# Variants of an antibody Fv against ribosomal protein uS8

The target was small ribosomal subunit protein uS8 from Neurospora crassa: MVRTSVLHDALNSINNAEKAGKRQVLIRPSSKVIIKFLQVMQKHGYIGEFEEVDDHRSGKIVVQLNGRMNKCGVISPRYNVRLAELEKWVVKLLPARQFGYVILTTSAGIMDHEEARRKHVSGKIIGFFY

The starting Fv, numbered sequentially along its heavy (H:) and light (L:) chains, was: VH: QVQLQESGPGLVKPSETLSLTCTVSGFMDSNYVWHWVRQAPGKGLEWLGVIIYSGRRYYNTPFTSRLTISVDTSKNQFSLKLSSVTAADTAVYYCARSQKNGIDHWGQGTLVTVSS VL: EIVLTQSPDFQSVTPKEKVTITCRASQSIYKYLHWYQQKPDQSPKLLIKHASTLQSGIPSRFSGSGSGTDFTLTINSLEAEDAATYYCQQDYGRVSTFGQGTKLEIK

All structures here were computed, and every change in binding reflects a model's prediction rather than a measurement.

Design 1. The starting Fv was the first parent, and the first mutation was H:p.Arg56Leu, in CDR-H2. On the target, whose residues carry no prefix, the arginine hydrogen-bonded to Tyr46 and the His44 backbone, rested against Tyr46 and Phe99, and lay near Arg68. Swapped into the parent, the mutation probably impaired predicted binding, and it was dropped. Leucine touched Tyr46, Arg68 and Phe99, but its side chain could not hydrogen-bond, which may have been the cost.

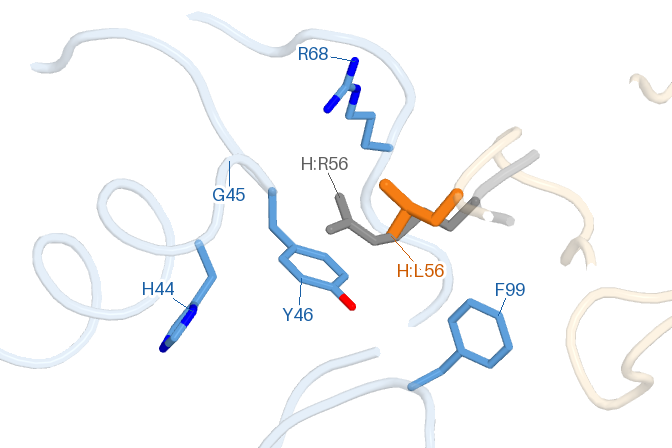
H:p.Arg56Leu is shown with the old side chain gray, the new one orange, and target residues His44, Gly45, Tyr46, Arg68 and Phe99 blue. Dashes in these pictures mark polar contacts in a single prediction; the text goes by what most predictions agree on, which may be fewer bonds.

Design 2. Next came H:p.Ser30Leu + L:p.Tyr92Gln. In CDR-H1, the serine's backbone hydrogen-bonded to Asn70; in CDR-L3, the tyrosine lay against Arg97 and bonded to it through backbone and side chain. For this variant, predicted binding deteriorated sharply, and the parent stayed. The model could not place the antibody reliably, leaving no contacts to interpret, and neither mutation could be blamed alone.

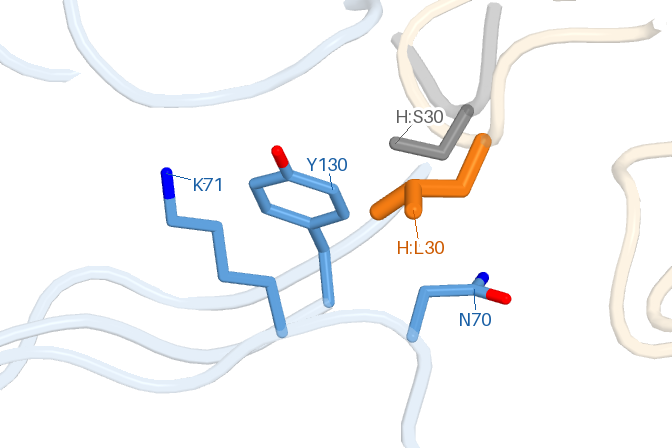
H:p.Ser30Leu is shown with target residues Asn70, Lys71 and Tyr130.

Design 3. H:p.Arg57Thr + H:p.Gln99Tyr changed a CDR-H2 arginine that grazed Phe99 and a CDR-H3 glutamine that grazed Pro95. With both made, binding was expected to be better, and this became the parent. H:Thr57 had no lasting target contact, and H:Tyr99 still only brushed Pro95. Nearby, H:Ser54 gained a hydrogen bond to Asn70 as H:Ser30 lost its own, and H:Arg56 traded its bond with Tyr46 for one with the Gly45 backbone. The benefit may therefore have been indirect.

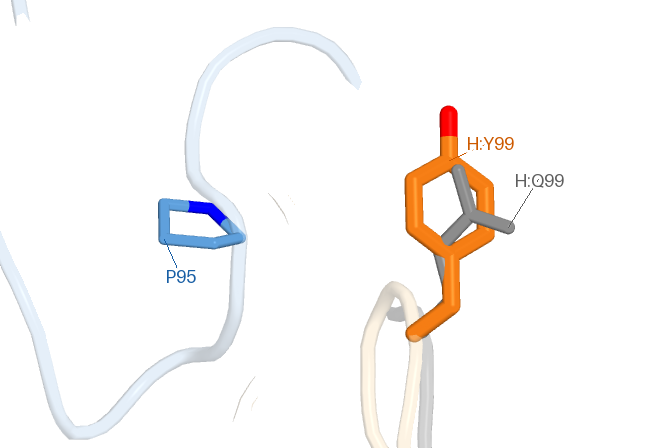
H:p.Gln99Tyr is shown beside target residue Pro95.

Design 4. L:p.Asp91Thr replaced a CDR-L3 aspartate whose backbone hydrogen-bonded to Gln98. The predicted effect on binding was positive, and the mutation was carried forward. Threonine only skimmed Arg97 and Gln98, while H:Ile52 picked up contact with Asn70. These contacts hardly explained the gain; perhaps removing a charge made this part of the interface easier to bury.

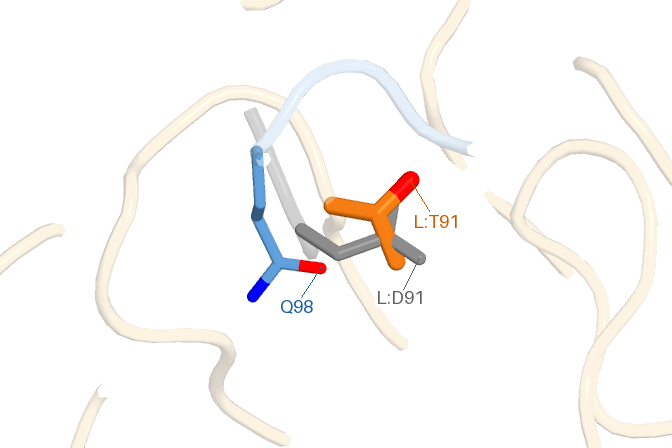
L:p.Asp91Thr is shown beside target residue Gln98.

Design 5. H:p.Val33Tyr + L:p.Tyr92Glu altered a CDR-H1 valine that leaned on Phe99, together with the tyrosine that lay against Arg97 and bonded to it through its backbone. Introduced into the parent, the pair was predicted to impair binding severely and was discarded. No dependable binding geometry emerged. Crowding at H:33 or loss of the ring at L:92 could have been responsible; the latter would also fit design 2.

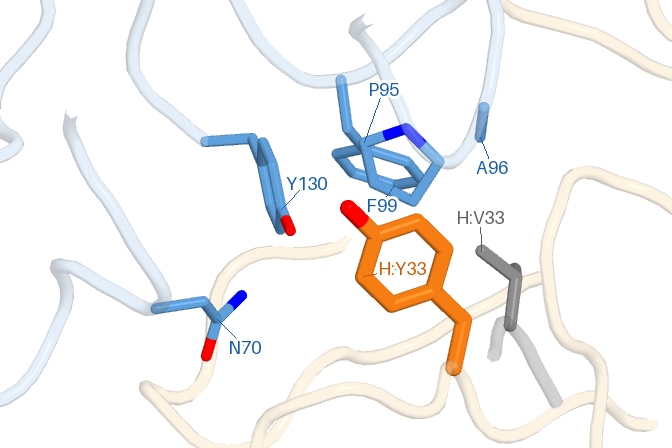
H:p.Val33Tyr is shown among target residues Asn70, Pro95, Ala96, Phe99 and Tyr130.

Design 6. H:p.Tyr58Leu replaced a CDR-H2 ring that sat against Gln98 and Phe99. For this variant, predicted binding persisted essentially unchanged, and the parent was retained. Leucine touched the same residues, suggesting that this contact did not require an aromatic side chain.

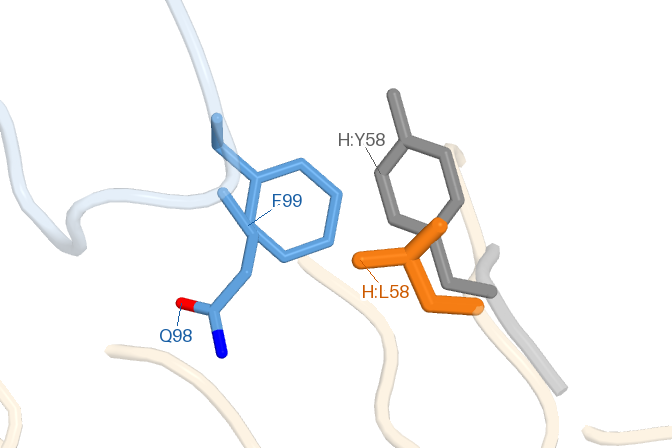
H:p.Tyr58Leu is shown with target residues Gln98 and Phe99.

Design 7. H:p.Ser30Pro + H:p.Ile52Glu + H:p.Tyr58Glu spanned CDR-H1 and CDR-H2. The serine touched Asn70; the isoleucine touched Asn70, Pro95 and Phe99; and the tyrosine touched Gln98 and Phe99. With all three made, binding was expected to be better, and this became the parent. H:Pro30 and H:Glu58 kept their predecessors' partners. H:Glu52 left Pro95 but stayed against Phe99 and hydrogen-bonded to Asn70, while H:Arg56 gained a bond to the Arg68 backbone. Glutamate's nonpolar stem and polar tip plausibly suited the space between Phe99 and Asn70, although no mutation could claim the credit alone.

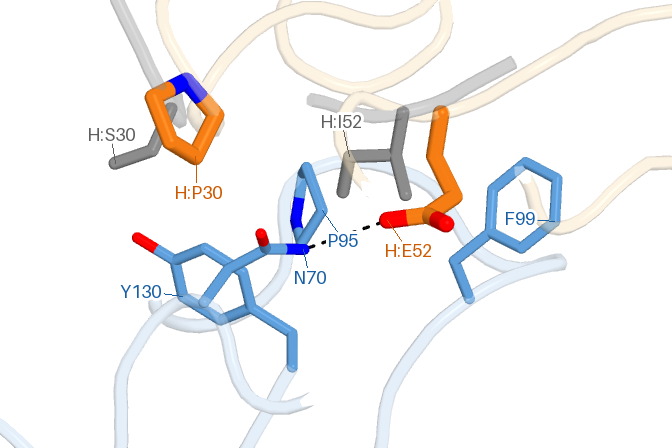
H:p.Ser30Pro + H:p.Ile52Glu is shown with target residues Asn70, Pro95, Phe99 and Tyr130.

Design 8. In H:p.Met28Ile + H:p.Glu52Asp + L:p.Val95Ile, only the glutamate had steady target partners, Asn70 and Phe99; the CDR-H1 methionine and CDR-L3 valine had none. The computed effect on binding was negative, so the parent stayed. Neither isoleucine engaged the target. H:Asp52 still touched Phe99, but both it and H:Ser54 lacked the bonds to Asn70. Aspartate may have been too short, though the other mutations could have contributed.

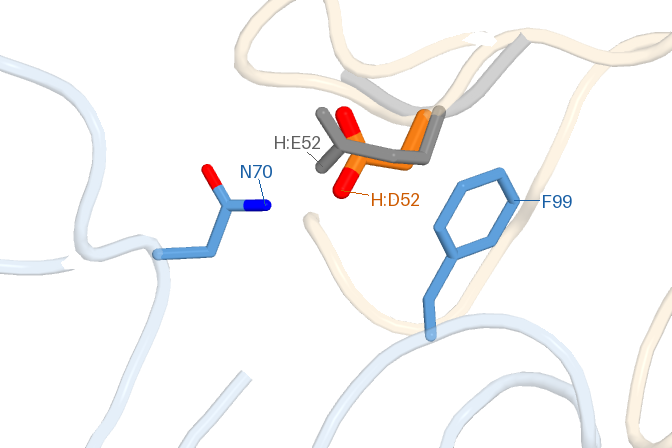
H:p.Glu52Asp is shown with target residues Asn70 and Phe99.

Design 9. H:p.Asn31Ala trimmed a CDR-H1 asparagine that hydrogen-bonded to Tyr130. Placed in the parent, the mutation did not appreciably alter modelled binding, and it was not kept. Alanine merely brushed Pro95, so the bond to Tyr130 appeared dispensable.

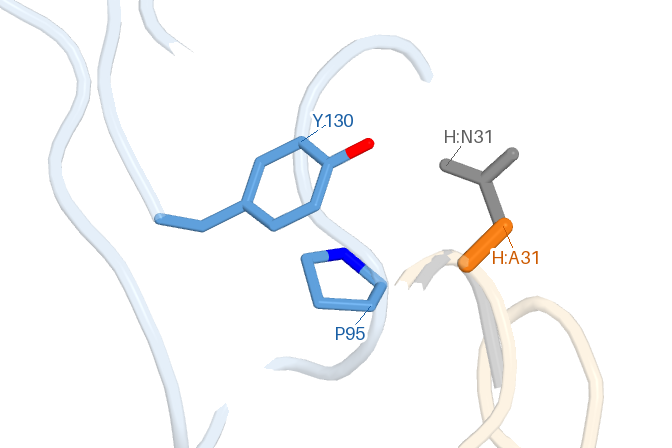
H:p.Asn31Ala is shown with target residues Pro95 and Tyr130.

Design 10. H:p.Arg56Ile returned us to the CDR-H2 arginine, which now bonded to the Gly45 and Arg68 backbones and lay against Tyr46, Arg68 and Phe99. For this variant, predicted binding deteriorated, and the arginine stayed. Isoleucine kept only Tyr46 and Phe99, and elsewhere L:Arg94 lost a salt bridge with Glu114. As in design 1, arginine's reach and hydrogen bonds seemed to outweigh any repulsion from Arg68.

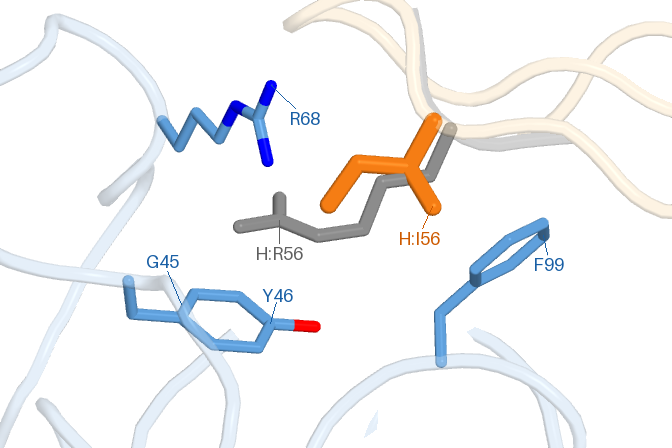
H:p.Arg56Ile is shown among target residues Gly45, Tyr46, Arg68 and Phe99.

Design 11. Next was H:p.Asn31Ala + H:p.Val33Ala + H:p.Glu52Asn. The asparagine bonded to Tyr130, the valine rested on Ala96 and Phe99, and the glutamate bonded to Asn70 while touching Phe99. With these made, binding was expected to be far poorer, and none was kept. H:Ala31 grazed Pro95, H:Ala33 and H:Asn52 retained only Phe99, and H:Ser54 again lost its bond to Asn70. Since H:p.Asn31Ala alone had been neutral, the likelier causes were thinner packing at H:33, the lost Asn70 bonds, or both.

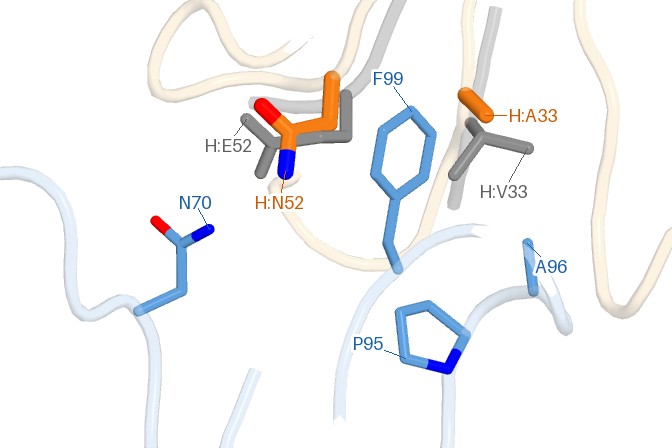
H:p.Val33Ala + H:p.Glu52Asn is shown with target residues Asn70, Pro95, Ala96 and Phe99.

Design 12. H:p.Asn31Val put a branched, nonpolar residue in place of the asparagine bonded to Tyr130. The predicted effect on binding was slightly positive, and this became the parent. Valine made only glancing contact with Pro95 and Tyr130, and L:Arg94 lost a bond to the Gln98 backbone. The contacts did not account for this small gain.

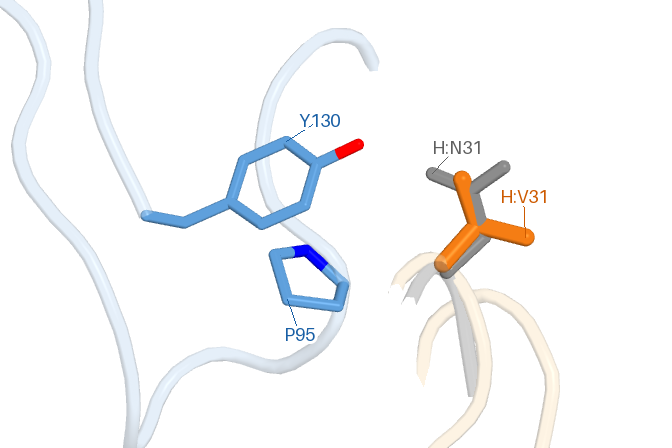
H:p.Asn31Val is shown with target residues Pro95 and Tyr130.

Design 13. H:p.Asn101Phe replaced a CDR-H3 asparagine that hydrogen-bonded to the Arg97 backbone. Swapped into the parent, it left computed binding about the same and was not adopted. The ring settled against Val90, Val91, Ala96 and Arg97, but the asparagine's bond disappeared, as did those from H:Lys100 to the Leu94 and Pro95 backbones. Added packing and lost hydrogen bonds may have cancelled out.

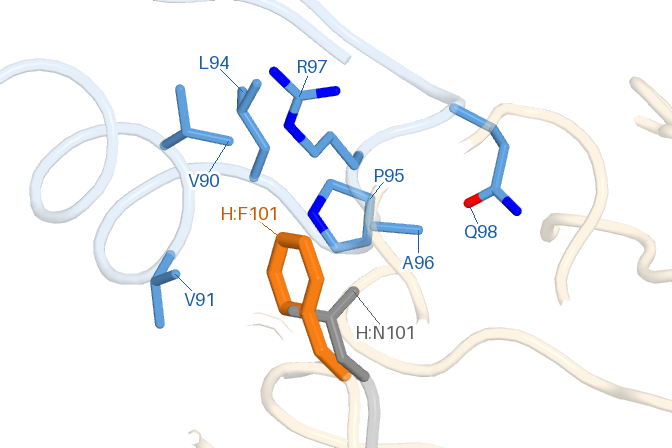
H:p.Asn101Phe is shown among target residues including Val90, Val91, Ala96 and Arg97.

Design 14. H:p.Ser54Asn enlarged a CDR-H2 serine that touched Arg68 and hydrogen-bonded to Asn70. For this variant, modelled binding deteriorated, and the serine stayed. Asparagine kept those contacts and added bonds to the Gly67 and Arg68 backbones, but H:Val33 lost Ala96 and H:Tyr53 lost Asn70. Accommodating the larger residue may have loosened the surrounding fit.

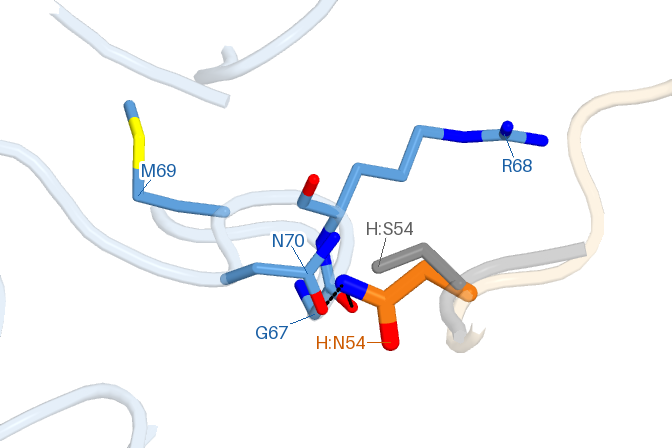
H:p.Ser54Asn is shown with target residues Gly67, Arg68, Met69 and Asn70.

The best overall was design 12, predicted to bind far better than the start. It carried H:p.Ser30Pro + H:p.Asn31Val + H:p.Ile52Glu + H:p.Arg57Thr + H:p.Tyr58Glu + H:p.Gln99Tyr + L:p.Asp91Thr, and its interface was modelled with confidence.

Its sequence was: VH: QVQLQESGPGLVKPSETLSLTCTVSGFMDPVYVWHWVRQAPGKGLEWLGVIEYSGRTEYNTPFTSRLTISVDTSKNQFSLKLSSVTAADTAVYYCARSYKNGIDHWGQGTLVTVSS VL: EIVLTQSPDFQSVTPKEKVTITCRASQSIYKYLHWYQQKPDQSPKLLIKHASTLQSGIPSRFSGSGSGTDFTLTINSLEAEDAATYYCQQTYGRVSTFGQGTKLEIK

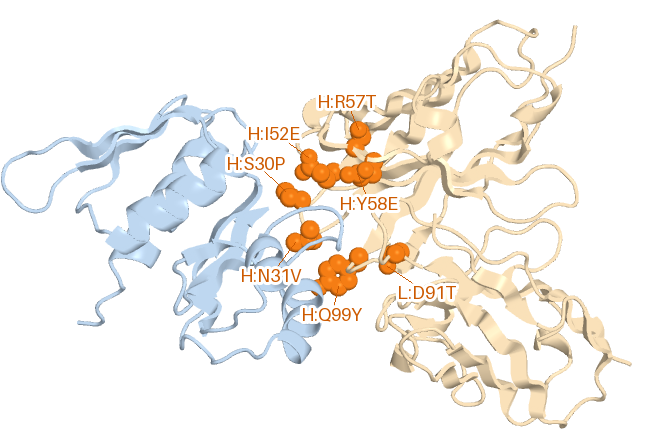
The whole final complex is shown with the target pale blue, the binder pale orange, and side chains that differ from the start as orange spheres.

So what did this target want from a binder? The predictions favored surrounding Phe99 with H:Val33, H:Val50, H:Glu52, H:Arg56 and H:Glu58. Beside that patch, they favored polar side chains of suitable length: glutamate at H:52 and a small serine at H:54 for Asn70, and arginine at H:56 to reach the target backbone. The best design also held the backbone between Val91 and Arg97 with H:Lys100 and H:Asn101, and covered Glu87 and Arg97 with the rings of L:Tyr30, L:Tyr32 and L:Tyr92, although several of these positions were never varied. There was more freedom at H:31, H:58 and H:101.

The predictions argued against aliphatic residues at H:56 and asparagine at H:54. On the weaker evidence of combined mutations, they also disfavored shortening H:Glu52, resizing H:Val33 and removing the ring at L:92. Extra contacts brought no predicted benefit in designs 13 and 14, where existing ones were lost in exchange.